This nanobody (VHH) was modelled against an SCO4402 family protein from the Brucella/Ochrobactrum group, in a sequence that may be only one domain of it. Both chains are numbered sequentially from their first residue, so the nanobody numbers do not follow an antibody scheme.

Target sequence: MINNDLKYPSMREELLRSLLELSDPEYQRNKWLPENSSNGVPESNLDYSVHFLFDDTSLSTSPEKCIGWFLKDECEAKLVFEVSQRLSDIFMKYGTELEDRDYIQLPEWVDVVRKAKFAYDAIK

Starting nanobody sequence: EVQLQASGGGLVQAGGSLRLSCAASRSLESLPAMGWYRQAPGKQRELVASIISESYTNYPDSVKGRFAISRDNAENTVYLQMNSLKPEDTAVYYCNTLTPSREQFWGQGTQVTVSS

Backbone model:
Amino acid sequence: MINNDLKYPSMREELLRSLLELSDPEYQRNKWLPENSSNGVPESNLDYSVHFLFDDTSLSTSPEKCIGWFLKDECEAKLVFEVSQRLSDIFMKYGTELEDRDYIQLPEWVDVVRKAKFAYDAIK
Amino acid sequence: EVQLQASGGGLVQAGGSLRLSCAASRSLESLPAMGWYRQAPGKQRELVASIISESYTNYPDSVKGRFAISRDNAENTVYLQMNSLKPEDTAVYYCNTLTPSREQFWGQGTQVTVSS
């Protein structure tokens, strides 16, 4: 079910990078946190992935609008939407202003990781 | 910006019910999530119900089975149905929304008082 005629394939690459980072707790600990960076400047952060999913795209509200653009079908749209739902749960419960180190230590963070991995594996 | 107007609080006897309403100034379909929180004197504000999309809801154990959140997209309104109320449910209740830019907006509080 691969659609090689996607209108914005570079956005699909950005989606995959965001999902890969969200799916990898070791990467998050090592590359998002300034205290674990070799020069005190993290290589990435949670905001990178959340900005793409929530602000740059309609994936957190109307993921079906991305079908044909960088998603192939409703299955992919549902899987990515579920990742945004787990993030929305966390933001509603804990707010949007925590540090990355605090988010990745939450009990609910494992659900973000699992949904991101499932979505990544289905979309890659 | 989202403006939220909460209403429906009041005094009720234990075992009773109340329904809170939260009218939003923007289409609910443009918002990733909405929720209800409460704060009793001397306590931290706590989430008591959230709704993400049309039907994904979440509740803490203290209210699960007694409270139900729902939304009406045509009226731009979110509801909290509170049943089997207990004196420990006494608090100021607030509605809140999450926007796509990850801002949160709060309604004014509405007092719920449950007498024994």

Everything here was computed: the structures were modelled, and each verdict of better or worse came from a prediction, not a laboratory measurement.

The starting design sat on a largely helical face of the target, with all three CDRs and part of the framework in contact. In CDR1, P32 lay against target F54 and T61, and A33 against target M92. Y37 and L47, both framework residues, reached M92 and K93. CDR2 covered the target's Q85 to D89 stretch through I52 and Y56, while S53 touched F81. In CDR3, L98 rested on target S88 and F91. R102 paired its charge with target D47, lay along V50 and F91, and used its backbone to hydrogen-bond T96. Q104 also contacted T96. This was the first baseline.

## Mutant 1: L98R

When L98R was introduced into the baseline, binding to the target was predicted to be greatly weakened. L98 in CDR3 had rested on target S88 and F91. In the model, R98 instead contacted Y48 and formed a salt bridge with D56, and the whole binder sat differently. A likely reason is that a long, charged side chain was a poor replacement for a greasy one beside F91. The baseline stayed as it was.

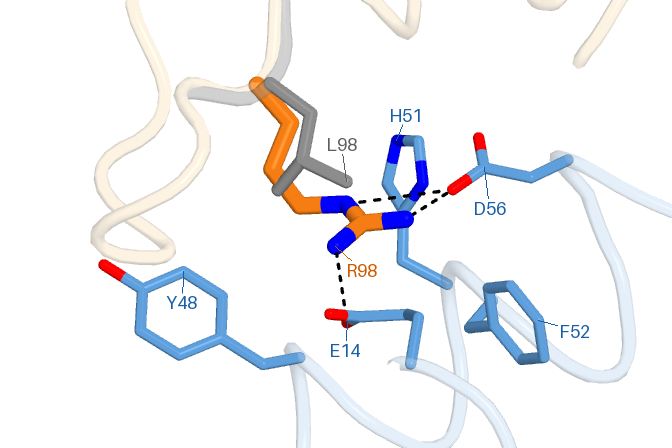
Close-up of L98R, with the old binder laid onto the new pose: old side chain gray, new one orange, and target residues E14, Y48, H51, F52 and D56 blue. Throughout, dashed lines are the polar contacts of just the one model drawn; some don't hold up in repeat predictions, and the text doesn't count them.

## Mutant 2: Q104L

With Q104L in the baseline, predicted binding to the target improved. Position 104, in CDR3, touched target T96 both before and after, so the swap kept its neighbor and changed the chemistry from polar to greasy. Elsewhere, the binder's Y37 lost its packing against M92. The gain perhaps came from leucine being easier to bury than glutamine, though the contacts alone do not prove it. Q104L was carried forward into the baseline.

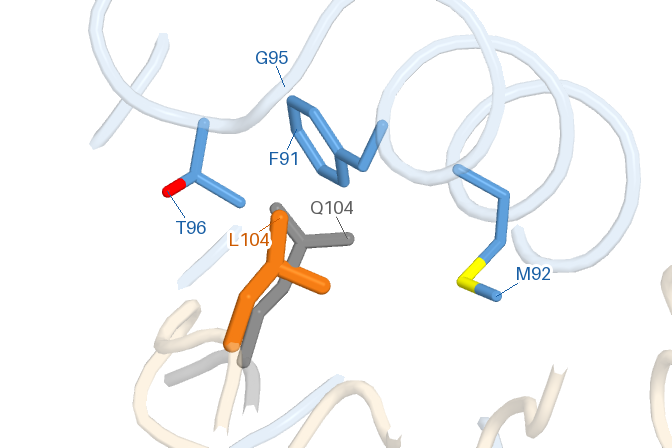
Close-up of Q104L, with target residues F91, M92, G95 and T96.

## Mutant 3: P32T

If P32T was applied to the binder, binding was expected to go down, and by a large margin. P32 in CDR1 had packed against target F54 and T61; T32 kept only F54. The binder's Y56 picked up a hydrogen bond and packing with target D89, but these additions did not rescue the prediction. Threonine's polar hydroxyl was probably less suited than proline to the aromatic surface of F54. The baseline was unchanged.

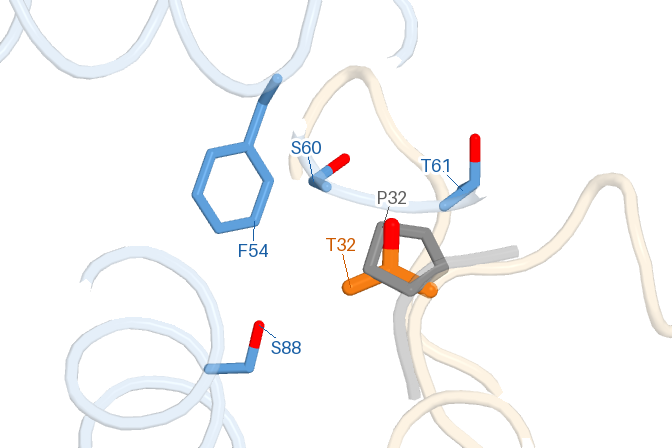
Close-up of P32T, with target residues F54, S60, T61 and S88.

## Mutant 4: P32L

P32L: a much worse binder, by prediction. The swap replaced the compact proline facing target F54 and T61 with a longer, equally greasy side chain. The model gave no trustworthy placement for the complex, so there were no new contacts to compare. Since leucine is not polar, its extra length is the more plausible problem here. P32 stayed in the baseline.

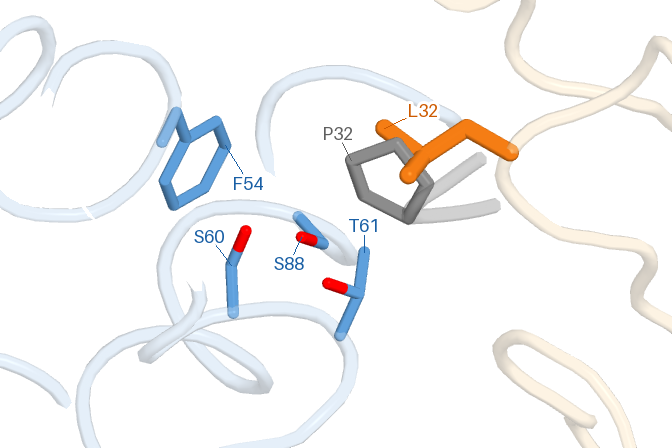
Close-up of P32L, with target residues F54, S60, T61 and S88.

## Mutant 5: A33V

Consider A33V. Relative to the baseline, the affinity of this binder for the target was predicted to be lowered substantially. A33, next door in CDR1, packed its small side chain against target M92. Valine is also greasy but bulkier, and with it the predicted complex became too uncertain to read. The likely inference is that there was little spare room at this spot. A33 was kept.

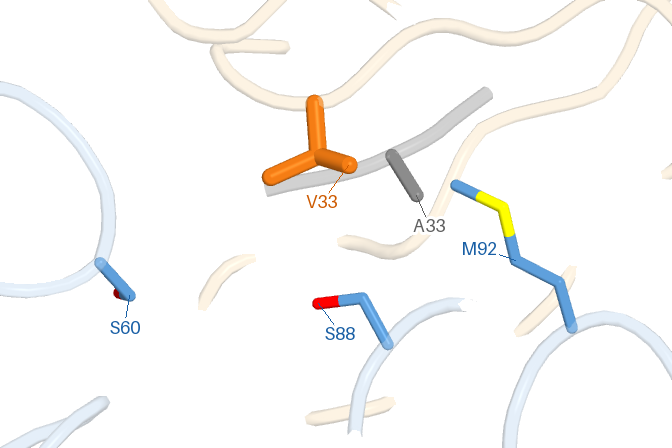
Close-up of A33V, with target residues S60, S88 and M92.

## Mutant 6: E29V

The sequence containing E29V was predicted to bind the target more tightly. E29 sat at the edge of CDR1, with only marginal contact to target T61 and S62; V29 kept a faint touch on T61 alone. The swap removed a negative charge and added a greasy side chain, but contacts this thin do not explain the gain. E29V joined Q104L in the baseline.

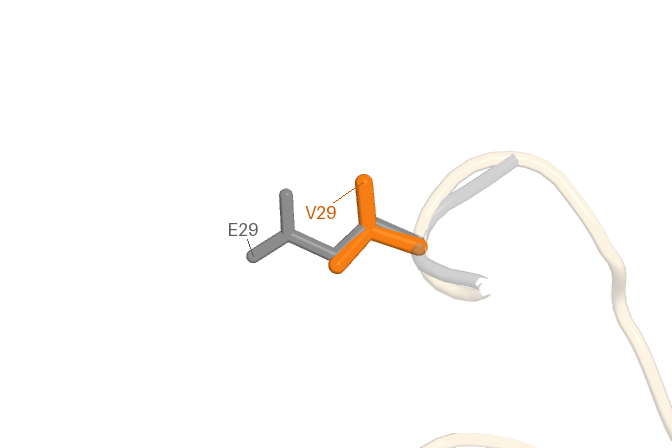
Close-up of E29V, where no target residue is close enough to be drawn.

## Mutant 7: R102G

When R102G was introduced into the baseline, binding to the target was predicted to be severely weakened. R102 in CDR3 carried several contacts: a salt bridge with target D47, packing on V50, F91 and T96, and a backbone hydrogen bond to T96. Glycine has no side chain to supply either the charge or the packing, which probably accounts for the loss. No dependable arrangement emerged for the mutant, and R102 remained.

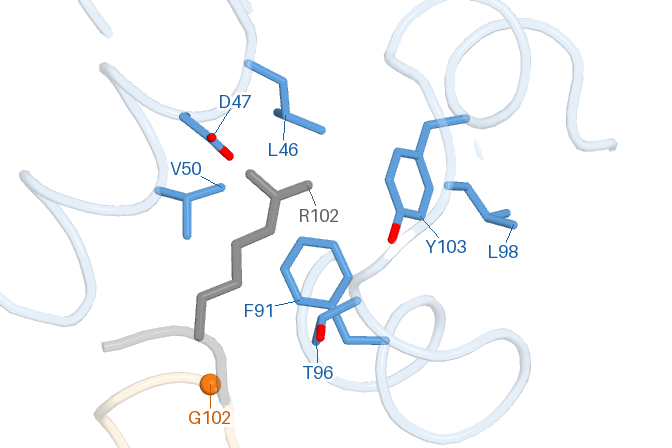
Close-up of R102G, with target residues L46, D47, V50, F91, T96, L98 and Y103.

## Mutant 8: R102I

With R102I in the baseline, predicted binding to the target held steady. I102 gave up the salt bridge with D47 and the backbone hydrogen bond to T96, yet still packed on target V50, F91 and T96, and added F54. Greasy contact seems to have made up for the lost charge pairing, in contrast to glycine, which offered neither. As the swap brought no predicted gain, the baseline kept R102.

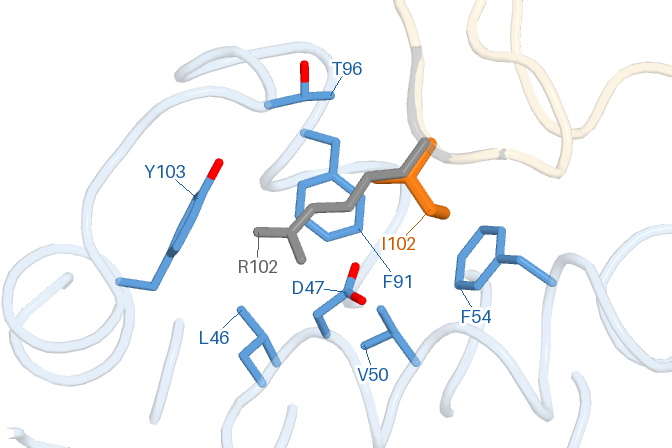
Close-up of R102I, with target residues L46, D47, V50, F54, F91, T96 and Y103.

## Mutant 9: G35F

If G35F was applied to the binder, binding was expected to go down sharply. G35, at the end of CDR1, made only slight contact with target M92. Phenylalanine put a large aromatic ring where there had been no side chain at all, and the model no longer settled on a reliable complex. Crowding is the simplest inference. G35 was retained.

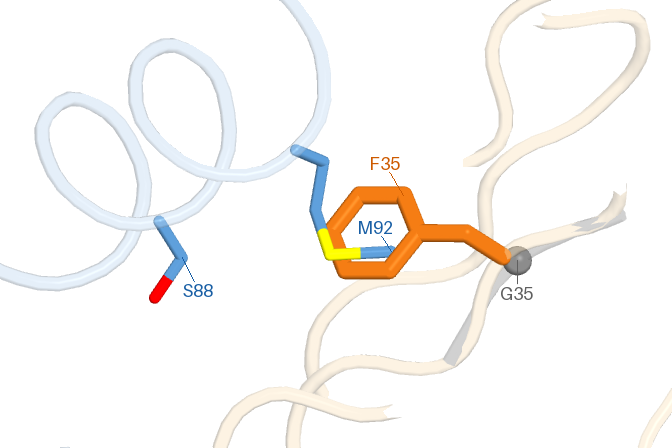
Close-up of G35F, with the variant laid onto the earlier design's pose and target residues S88 and M92.

## Mutant 10: P32V, Y56R and R102V

P32V, Y56R and R102V together: a better binder, by prediction. In CDR1, V32 kept target F54 but lost T61. In CDR2, Y56 had hydrogen-bonded and packed on R86; R56 packed on Q85, R86 and D89 and formed a salt bridge with D89, despite lying near the like charge of R86. In CDR3, V102 gave up the D47 salt bridge and the backbone bond to T96, but packed on V50, F54, F91 and T96. L104 lost its contact with G95. The new charge pairing with D89 may have helped, but the three swaps were not separated, so none can be credited alone. All three entered the baseline.

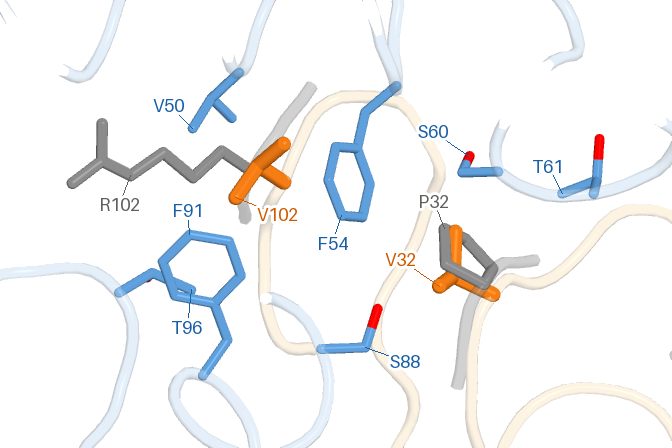
Close-up of P32V and R102V, with target residues V50, F54, S60, T61, S88, F91 and T96.

## Mutant 11: P100N

Consider P100N. Relative to the baseline, the affinity of this binder for the target was predicted to be much lower. P100 in CDR3 skimmed target F54, D55 and T61; N100 skimmed F54, D55 and S60. Such similar, slight contacts do not explain so large a drop. The baseline kept P100.

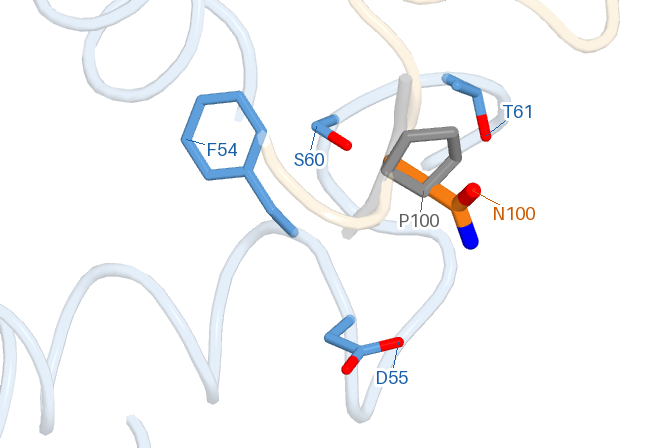
Close-up of P100N, with target residues F54, D55, S60 and T61.

## Mutant 12: V102A

The sequence containing V102A was predicted to bind the target more loosely. V102 had packed on target V50, F54, F91 and T96, whereas A102 only grazed V50 and T96. Alanine is greasy too, so its smaller size is the likely reason: it could not fill the space valine had occupied. V102 stayed.

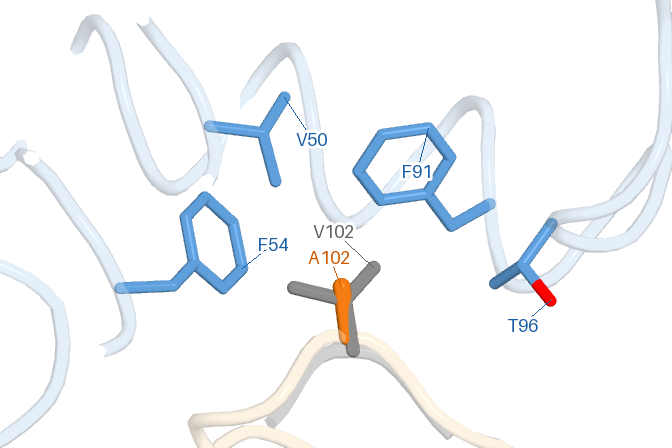
Close-up of V102A, with target residues V50, F54, F91 and T96.

## Mutant 13: L98R, on the newer baseline

When L98R was introduced into this later baseline, binding to the target was again predicted to be weakened by a wide margin. L98 still rested on target S88 and F91, as it had at the start. This time the arginine version had no pose firm enough to interpret. The repeat suggests that the charge was unwelcome here in both backgrounds. L98 was kept.

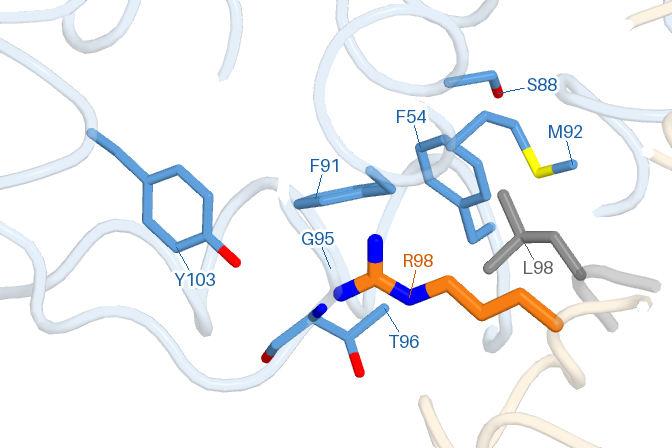
Close-up of L98R, with the variant laid onto the earlier design's pose and target residues F54, S88, F91, M92, G95, T96 and Y103.

## Mutant 14: L31I, R56K and L98Y

With L31I, R56K and L98Y in the baseline, predicted binding to the target declined steeply. L31 had brushed T61, R56 had paired with D89, and L98 had covered S88 and F91. The complex could not be placed with confidence, so the fate of those contacts is unknown. Lysine preserves the positive charge at 56, and isoleucine is close to leucine in character, but the mutant does not show which swap did the harm. None was adopted.

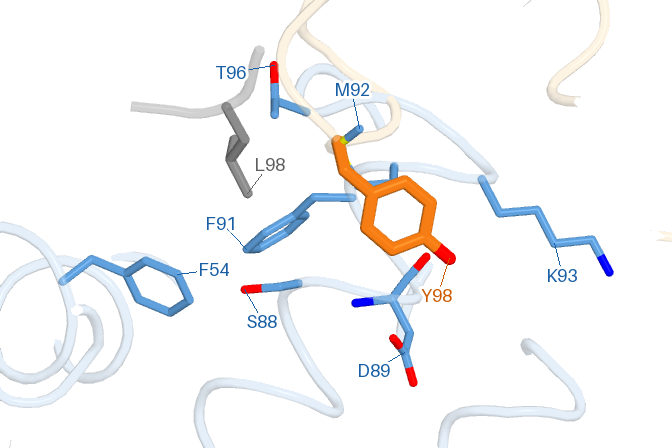
Close-up of L98Y, with the variant laid onto the earlier design's pose and target residues F54, S88, D89, F91, M92, K93 and T96.

## Mutant 15: V29Q, L31Q and N58H

If V29Q, L31Q and N58H were applied to the binder, binding was expected to go down. Q29 lost the faint touch on target T61, while Q31 kept one. N58 in CDR2 had hydrogen-bonded D89; H58 made no steady contact. Around them, L47 lost K93, I52 lost Q85 and R56 lost R86. The missing bond to D89 may have contributed, but the swaps were not tested apart. The baseline stood.

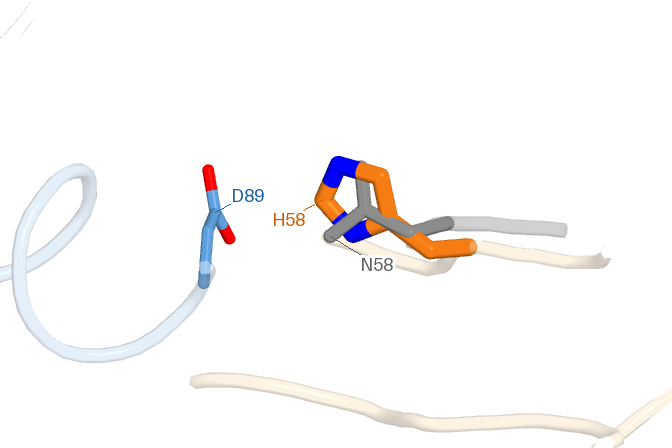
Close-up of N58H, with target residue D89.

## Mutant 16: N58H, L98F and L104Y

N58H, L98F and L104Y together: a far worse binder, by prediction. The baseline residues had bonded D89, packed on S88 and F91, and packed on T96, respectively. Two leucines became larger aromatics, and the model offered no reliable complex from which to read new contacts. Added bulk in CDR3 is a possible cause, but it cannot be disentangled from N58H. All three original residues stayed.

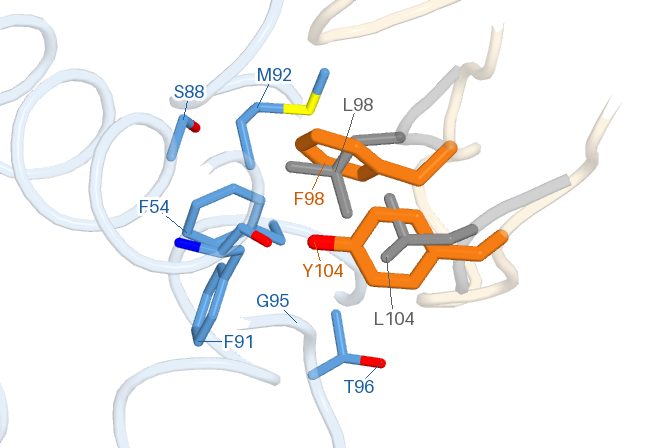
Close-up of L98F and L104Y, with the variant laid onto the earlier design's pose and target residues F54, S88, F91, M92, G95 and T96.

## Mutant 17: G35Y

Consider G35Y. Relative to the baseline, the affinity of this binder for the target was predicted to be far lower. G35 still only grazed target M92, and tyrosine, like phenylalanine before it, brought a large ring to a position without a side chain. Again no believable pose resulted, which fits the idea of crowding. G35 remained.

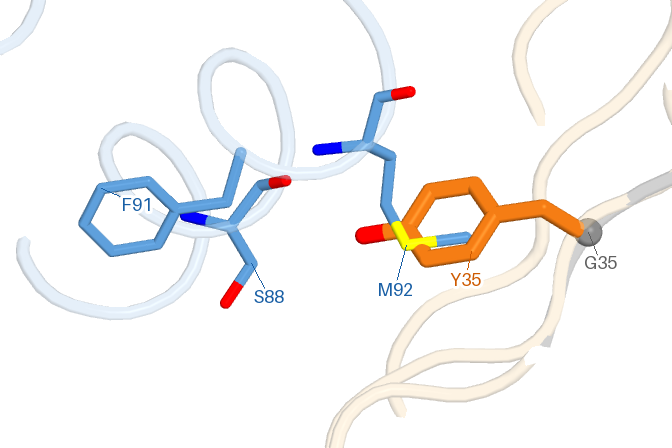
Close-up of G35Y, with the variant laid onto the earlier design's pose and target residues S88, F91 and M92.

## The best design and what this target wants

The best design was the baseline left by mutant 10, carrying E29V, P32V, Y56R, R102V and Q104L. It was predicted to be far better than the starting nanobody, with a confidently modelled interface.

Final nanobody sequence: EVQLQASGGGLVQAGGSLRLSCAASRSLVSLVAMGWYRQAPGKQRELVASIISESRTNYPDSVKGRFAISRDNAENTVYLQMNSLKPEDTAVYYCNTLTPSVELFWGQGTQVTVSS

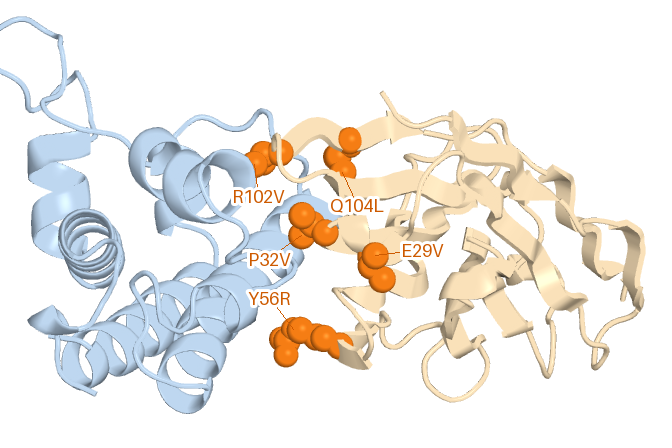
The whole final complex, with the target pale blue, the binder pale orange and the side chains that differ from the start shown as orange spheres.

The predictions favor a greasy CDR3 against this helical face. Position 102 needs a side chain with enough bulk to cover target V50, F54 and F91: isoleucine matched arginine, valine belonged to a winning trio, and alanine and glycine fell short. Leucine is the safest choice at 98, over S88 and F91. Arginine failed there twice, while phenylalanine and tyrosine were tried only in losing groups. Leucine also served well at 104, beside T96.

CDR1 calls for restraint. The predictions favor leaving G35 and A33 small, near M92. At 32, facing F54, threonine and leucine lost when tried alone, and valine was accepted only alongside two other swaps. Valine at 29 helped, for reasons the contacts leave open.

In CDR2, D89 invites a positive charge or a hydrogen bond. R56 and N58 supplied these in the best design, though neither was isolated. P100 is best left alone, even without a clear explanation. Above all, the predictions warn against charge at 98, bulk at 33 and 35, and too small a side chain at 102.